# Replacements at the interface of an antibody Fv with TusB

The target is bacterial sulfurtransferase complex subunit TusB: MLVLIKSSPDTDEGRRGLKMARDLSADIVFLQDGVYFALSEMIDGFCGTAYATEEDLALRGLRDRVNGVKVVGWEELVDMMADEEKVIGAI

The starting Fv, numbered sequentially along each chain, is: VH: QVQLQESGPGLVKPSETLSLTCTVSGGFTEGQLQTWIRQPPGKGLEWIGYIANSSRKYYNPSLKSRVTISVDTSKSQFSLKLSSVTAADTAVYYCATGLQGQRISDDPFRVWGHGTTVTVSS VL: DIQMTQSPSSVSASVGDRVTITCRASQGITSSLAWYQQKPGKAPKLLIYAIDNLESGVPSRFSGSGSGTDFTLTISSLQPEDFATYYCQQGYGVTITFGQGTKVEIK

Co-folded model of the target and the binder:
């Protein structure tokens, strides 16, 4: 199961999306402003695999500041979504 | 303590499929990468691919069109298939895993099998 | 795709010498950098993970340093058992890349 988060950690939507991924034991992909979660301690202790898109990180100047996430490109993200039975989001 | 053992044919004919199995004593654990790495004679290490959390598969782009990695959780085994082999695929093949409980992006390969030599020859 | 360029390709040194091996990533990889030792006929052995954390059972003469794109493995006083090939490895993205290796020979 894959949960896509586009909302930042400063929003109710973003925080709710992270909680949903935890409750579902899902993997999570951070998109757009959601990539700011990769700078946050909020993903500490997350049991699934966390991903952030290369493109969104680069646009925000965050490439060298992320920790604890796997960085994926658009082609890899499309393949991940195609291989998933359930994709939720983007939230 | 987790131990890994590669098994499979040591000789494969050109154009055929190389098939290897890694048996994981102690079973699979959360956050583990089930990984294949090879080393051609006299050359460096080349990552082939891994399965993350026994589900997501990632492959070396140079091999992706010919590689399949799969897992059998009930047997605590994972496998490698490499199709359309040539002499360039002659190598020592290792299976390896990362440490339990670390994030996948921070997991180095702490546990390795002993390696098995596969020769591609007519 | 992240390339890992390792240098030198080989080094010949005496017992007791300080040996430095460098690894350069084609882009920043944060702390996702490990070092391995491989002796002939054996599987690689993890030495250092997350740039500078010494793996359990590894002698304290081994150390790692670096940040961003430039990383270093140092052997402070080379011992005869340190004759081996050394590899760096990155795991920042979903793919894994090893350096080409550095062979350390004892004079």
């Amino acid at each position: 199961m894959l949960v896509l988060i586009k909302s930042s950690p400063d929003t109710d939507e973003g925080r709710r999306g992270l909680k949903m991924a935890r409750d579902l034991s899902a993997d999570i992909v951070f998109l757009q402003d959601g990539v700011y979660f990769a700078l946050s301690e909020m993903i500490d202790g997350f049991c699934g695999t966390a991903y952030a898109t290369e493109e969104d990180l680069a646009l925000r100047g965050l490439r060298d500041r992320v920790n604890g996430v796997k960085v994926v490109g658009w082609e890899e993200l499309v393949d991940m979504m195609a291989d998933e039975e359930k994709v939720i989001g983007a939230i | 303590q987790v131990q890994l053992q590669e098994s499979g044919p040591g000789l494969v004919k050109p154009s055929e499929t190389l098939s290897l199995t890694c048996t994981v004593s102690g079973g699979f654990t959360e956050g583990q990468l089930q990984t294949w790495i090879r080393q051609p004679p006299g050359k460096g290490l080349e990552w082939i691919g891994y399965i993350a959390n026994s589900s997501r598969k990632y492959y070396n782009p140079s091999l992706k069109s010919r590689v399949t990695i799969s897992v059998d959780t009930s047997k605590s085994q994972f496998s490698l298939k490499l199709s359309s082999v040539t002499a360039a695929d002659t190598a020592v093949y290792y299976c390896a895993t990362g440490l339990q409980g670390q994030r996948i992006s921070d997991d180095p390969f702490r546990v390795w099998g002993h390696g098995t030599t596969v020769t591609v020859s007519s | 795709d992240i390339q890992m360029t390792q240098s030198p390709s080989s080094v010949s040194a005496s017992v007791g010498d300080r040996v430095t091996i460098t690894c350069r990533a084609s882009q920043g990889i944060t702390s996702s950098l490990a070092w391995y030792q491989q002796k002939p006929g054996k599987a690689p052995k993890l030495l250092i993970y997350a740039i500078d954390n010494l793996e359990s059972g590894v002698p304290s003469r081994f150390s790692g340093s670096g940040s961003g794109t430039d990383f270093t493995l140092t052997i402070s006083s080379l011992q005869p058992e340190d004759f081996a090939t050394y590899y760096c490895q990155q795991g920042y993205g979903v793919t894994i890349t090893f350096g080409q290796g550095t062979k350390v020979e004892i004079k």

All structures and binding effects described here are inferred by computation, not observed in experiments.

## The VH loops and adjoining VL contacts

Trial 1 combines VH E30G with VH R103S and leaves predicted binding about the same. VH position 30 has no steady contact with either residue. VH R103 rests against target I43, whereas serine only grazes target N67 and G68, so the arginine's packing appears dispensable. The starting Fv remains the working design.

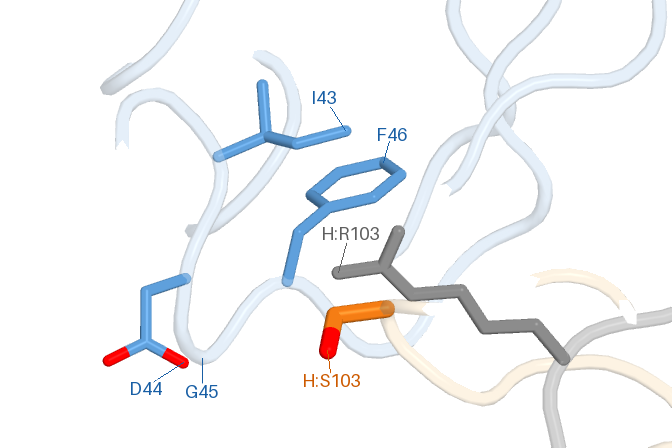
VH R103S near target I43 and F46, with the old binder overlaid on the new pose (old side chain gray, new orange, target residues blue). Here and below, any dashes link polar atoms that lie close in one sampled model; the text counts only contacts that most of the models share.

Trial 2, VH N53I with VH R56Y, is predicted to bind worse. In the working design, VH N53 hydrogen-bonds to target T49, and VH R56 forms salt bridges with target D27 and E84. The variant cannot be placed reliably, but removing a positive charge beside these carboxylates is a plausible cost.

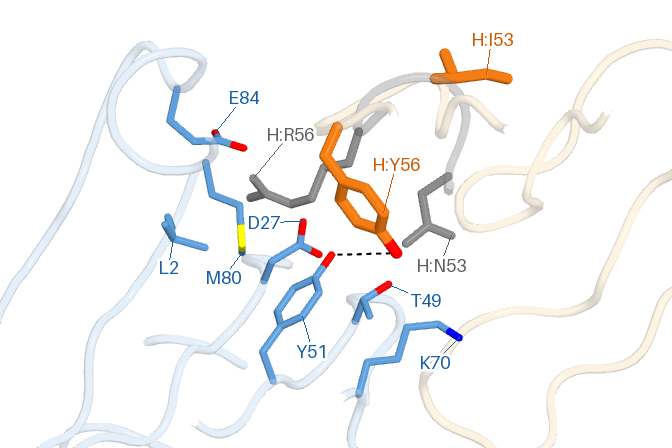
VH R56Y and VH N53I with target D27, T49 and E84.

Trial 3 pairs VH S105P with VL G93P, and the predicted effect is strongly negative. VH S105 only brushes target G68 to K70, while the VL G93 backbone hydrogen-bonds to target K70. No dependable pose emerges. Proline restricts the backbone and could distort either loop.

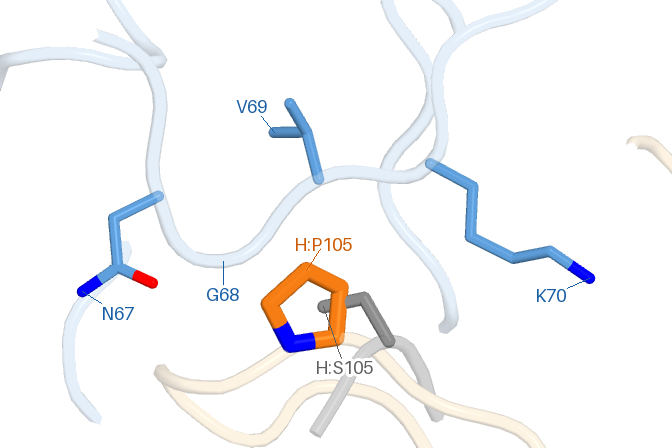
VH S105P beside target N67, G68, V69 and K70.

In trial 4, VH Y50L with VL Q27I performs about as well as the working design in silico. VH position 50 loses a marginal contact with target K70. VL Q27 packs against and hydrogen-bonds to target R63, which isoleucine scarcely reaches. Neither original contact seems essential, and the pair is not retained.

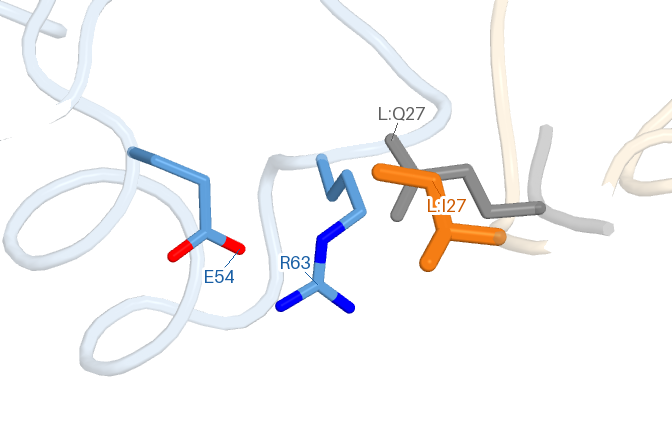
VL Q27I with target E54 and R63.

Trial 5 makes VH N53F alone, with a neutral predicted effect. The hydrogen bond to target T49 gives way to ring packing against target S25 and G48, and VH S54 gains a hydrogen bond to target D27. These gains may offset the loss.

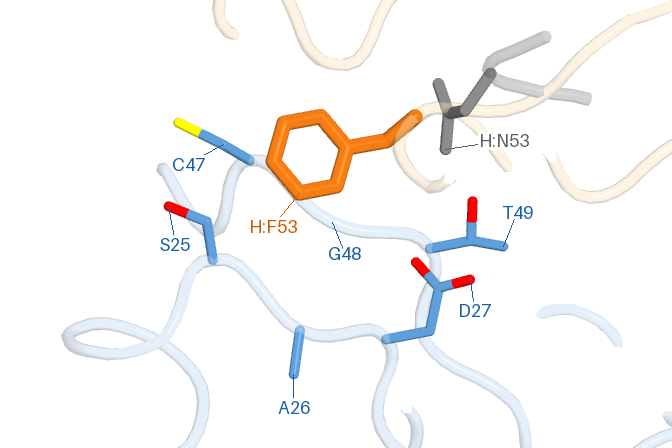
VH N53F among target S25, D27, G48 and T49.

## Around the target strands at Y51 and V71

Trial 6, VH Y58M with VL V94M, underperforms in silico. Both original residues lie against target Y51, with VH Y58 also hydrogen-bonding to it and VL V94 reaching target V72. The new contacts are uncertain. Flexible methionines may fit this patch less well than a ring and a compact branched side chain.

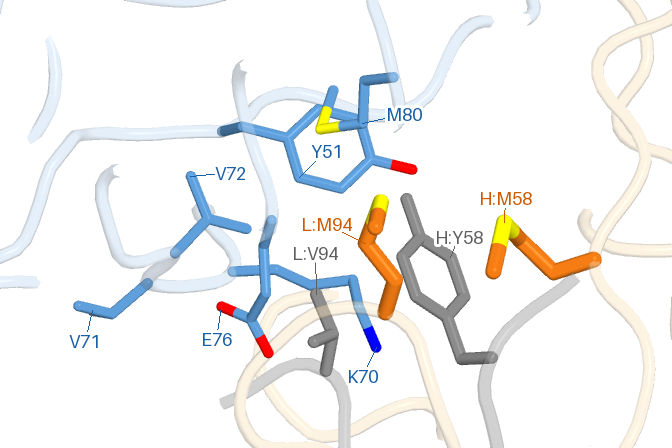
VL V94M and VH Y58M with target Y51, V72 and M80.

Trial 7 introduces VH N53H and VH R103Y, and predicted binding holds level. Like phenylalanine before it, histidine trades the bond to target T49 for packing against target S25 and G48. Tyrosine settles against target N67 and G68 instead of I43. Both VH positions seem able to use alternative surfaces without net benefit.

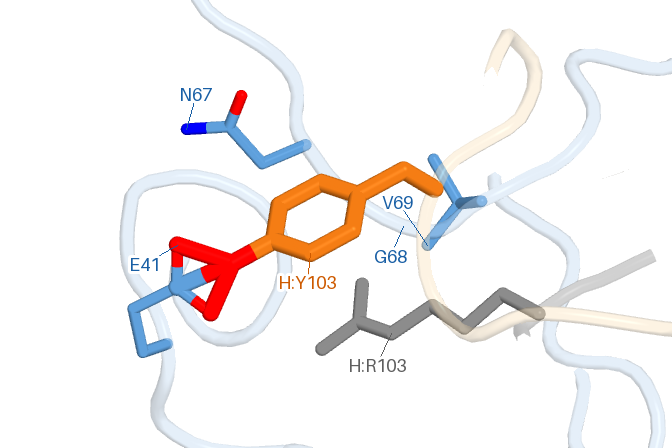
VH R103Y near target N67 and G68, with the old binder overlaid on the new pose.

Trial 8 isolates VL G93P, which is predicted to bind far worse. Glycine offers a backbone hydrogen bond to target K70, and the proline variant has no reliable pose. Proline lacks an amide hydrogen and may force a loop shape unsuited to the target strand. This replacement could account for trial 3 by itself, though the effect of VH S105P remains unknown.

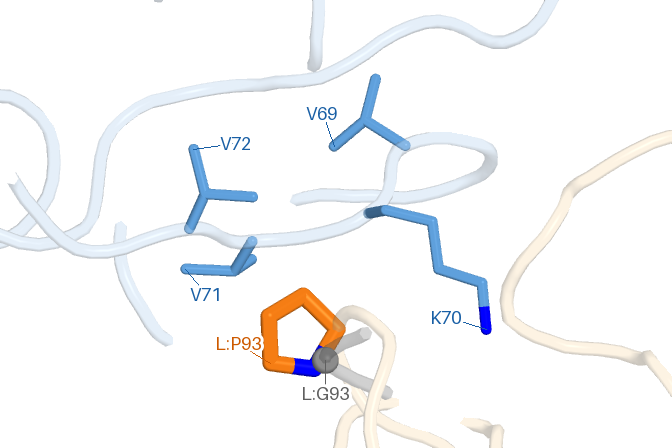
VL G93P beside target V69 to V72, with the variant overlaid on the earlier pose.

In trial 9, VH Y50F with VL V94I is predicted to diminish binding. The first removes a hydroxyl from a residue that grazes target K70, and the second adds a carbon against target Y51 and V72. Without a trustworthy pose, the contacts do not explain the cost of such conservative changes.

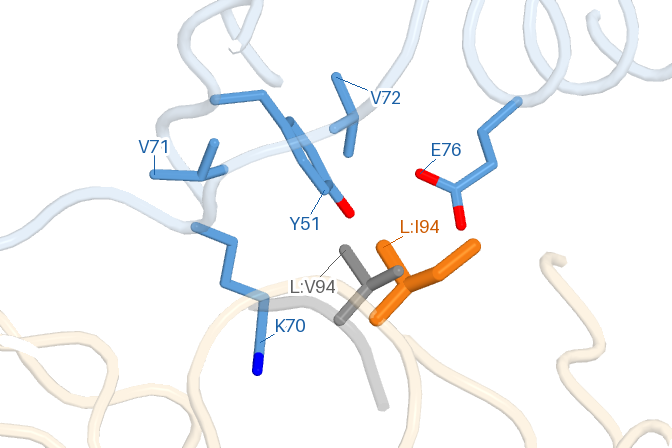
VL V94I with target Y51, V71 and V72.

For trial 10, VH R56N with VH R103F, the predicted effect is negative. The arginines originally meet target D27 and E84, and target I43, respectively; the variant's contacts are unresolved. Because VH position 103 accepts serine and tyrosine in other pairs, the lost VH R56 salt bridges are the likelier cause, consistent with trial 2.

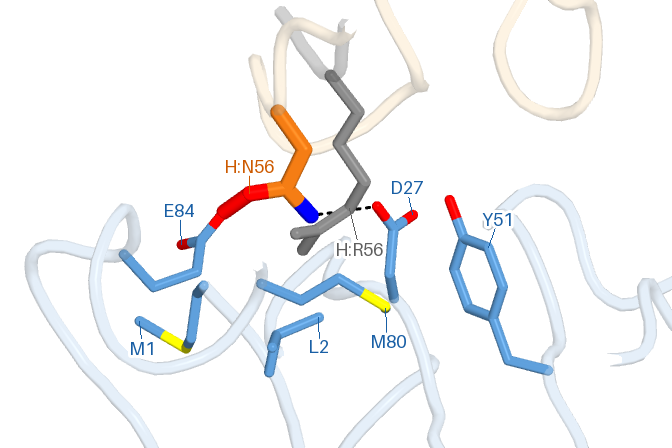
VH R56N with target D27, M80 and E84.

Trial 11, VH I104V with VL V94F, is predicted to bind worse. It shortens a side chain resting on target T49 and enlarges the one against target Y51 and V72. The model gives no firm placement, so lost packing and crowding both remain possible.

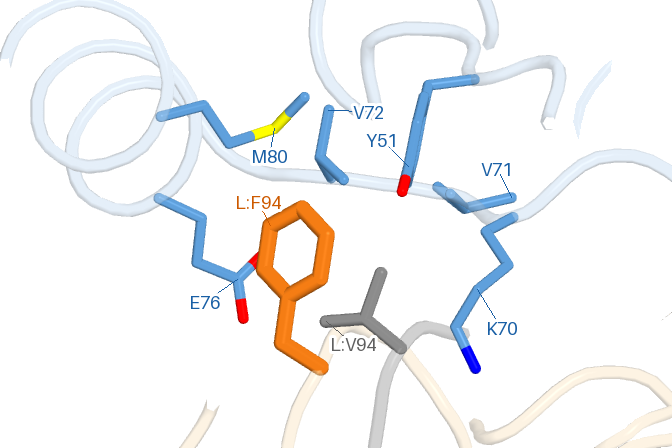
VL V94F among target Y51, V72 and M80.

Trial 12 combines VH Y58R with VL Q27M and underperforms in silico. The original residues hydrogen-bond to target Y51 and R63, respectively, and the new arrangement is uncertain. Since VL Q27 is replaceable in trial 4, suspicion falls on the loss of the VH Y58 ring, a change shared with trial 6.

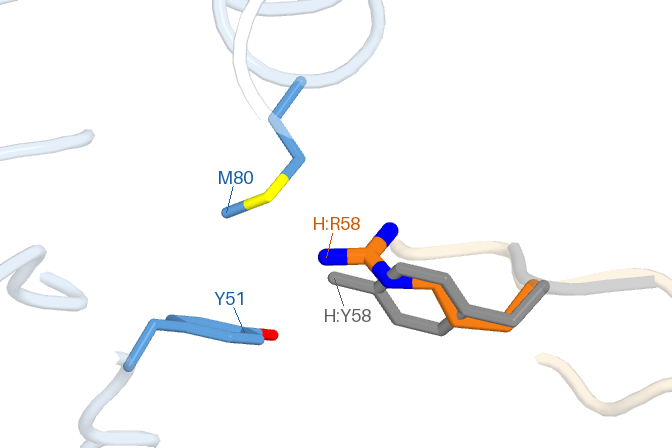
VH Y58R near target Y51 and M80, with the variant overlaid on the earlier pose.

## Along the target segment from D64 to V72

Trial 13, VH S105R, makes little difference to predicted binding. Serine skims target G68 to K70, and arginine only skims target N67, suggesting a peripheral position. The hydrogen bond from VH N53 to target T49 disappears without evident cost.

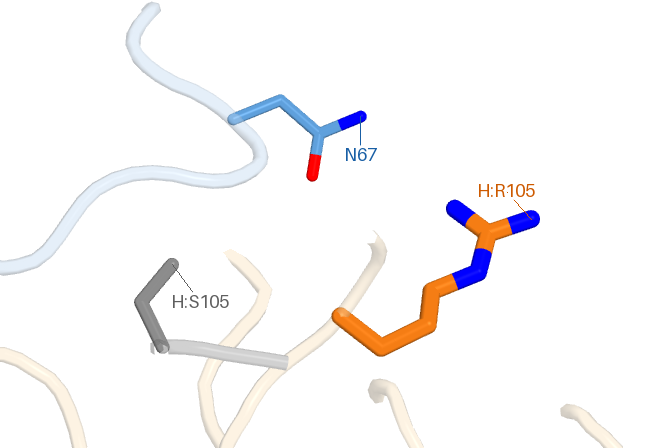
VH S105R near target N67, with the old binder overlaid on the new pose.

Trial 14 joins VL S31V to VL V94H and roughly matches the working design in silico. The pose shifts: VL position 31 goes from grazing target N67 to packing against V71, and VL position 94 leaves target Y51 and V72 for M80. VH N53 and VL T30 gain hydrogen bonds to the target backbone at C47 and G73, respectively, and VL T30 meets target E54. In exchange, VH Y58 loses its bond to target Y51 and VL Y92 its packing against target V71. The changes appear to cancel, and the working design is still the starting Fv.

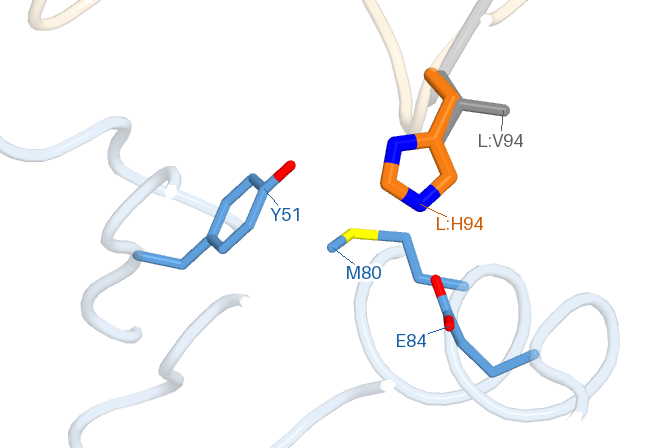
VL V94H with target Y51, M80 and E84, with the old binder overlaid on the new pose.

Trial 15, VL G93T, is predicted to boost binding. The glycine's backbone bond to target K70 is lost, and threonine touches target K70 and V71 only lightly. However, neighboring VL V94 gains a backbone-to-backbone hydrogen bond with target V71. Threonine may favor a loop shape that pairs with the strand, which suggests that proline's penalty concerns geometry more than the K70 bond. VL G93T enters the working design.

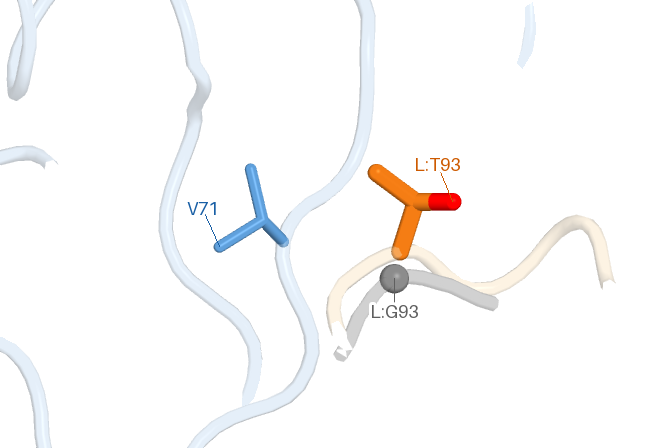
VL G93T beside target V71.

Trial 16 adds VL T30I and VL S32A, and the variant outperforms the working design in silico. Isoleucine keeps the contact with target D64 and extends to nonpolar V66, while VL position 32 has no steady contact before or after. Elsewhere, VH R56 gains packing against target M80, VH Q100 gains it against target K70, and VH Y58 shifts its packing from target Y51 to E76. VH N53 and VH Q100 lose hydrogen bonds to target T49. Broader packing may explain the gain, but neither replacement is isolated. Both are carried forward.

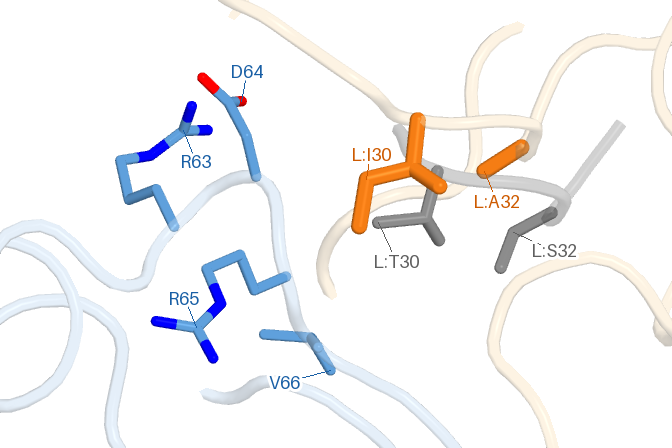
VL T30I and VL S32A with target R63 to V66.

## CDR-H2 and the target surface at T49 and Y51

Trial 17 adds VH N53R and VH Y58F and is predicted to bind better. VH position 53 only grazes target T49 with either residue. Phenylalanine gives up the hydrogen bond to target Y51 but packs against Y51 and M80 as well as E76, suggesting that the ring matters more than the hydroxyl. VH S54 gains a hydrogen bond to target D27, and VH Q102 gains one to the target F46 backbone. Packing is lost between VH I104 and target K70, and between VL I30 and target V66. The credit cannot be divided, and both replacements join the working design.

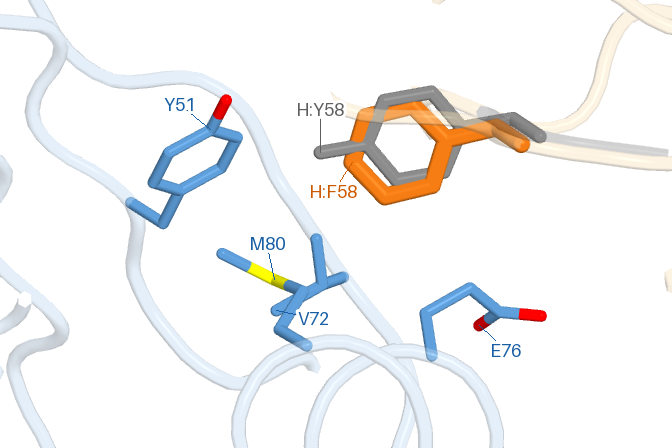
VH Y58F among target Y51, V72, E76 and M80.

## The whole interface

The best design carries VH N53R and Y58F with VL T30I, S32A and G93T. It has a confidently modelled interface and is predicted to bind far better than the starting Fv.

Its sequence is: VH: QVQLQESGPGLVKPSETLSLTCTVSGGFTEGQLQTWIRQPPGKGLEWIGYIARSSRKFYNPSLKSRVTISVDTSKSQFSLKLSSVTAADTAVYYCATGLQGQRISDDPFRVWGHGTTVTVSS VL: DIQMTQSPSSVSASVGDRVTITCRASQGIISALAWYQQKPGKAPKLLIYAIDNLESGVPSRFSGSGSGTDFTLTISSLQPEDFATYYCQQGYTVTITFGQGTKVEIK

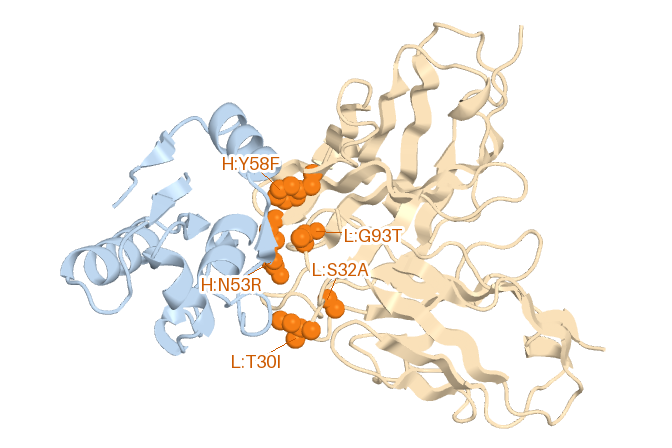
The final complex, with the target pale blue, the binder pale orange and side chains that differ from the start as orange spheres.

Against TusB, the predictions favor a VL CDR3 that lies along the target strand, with VL V94 pairing its backbone with target V71 and packing against V72. Threonine at VL position 93 is the only replacement with an isolated predicted benefit. Nearby, VL Y92 covers target R63 and V71, and VL I30 rests on target D64.

On VH, they favor an aromatic ring at position 58 against target Y51, E76 and M80, together with complementary charges. VH R56 meets target D27 and E84, VH K64 meets target E75 and D79, and VH D107 meets target K70, which also bonds to the VH CDR3 backbone. VH K64 and D107 are untested by replacement, while VH positions 53 and 103 accept varied side chains.

The predictions most clearly disfavor proline at VL position 93. With less certainty, because the evidence comes from paired replacements, they also disfavor removing the VH R56 charge, losing the ring at VH position 58, or placing a larger hydrophobic residue at VL position 94.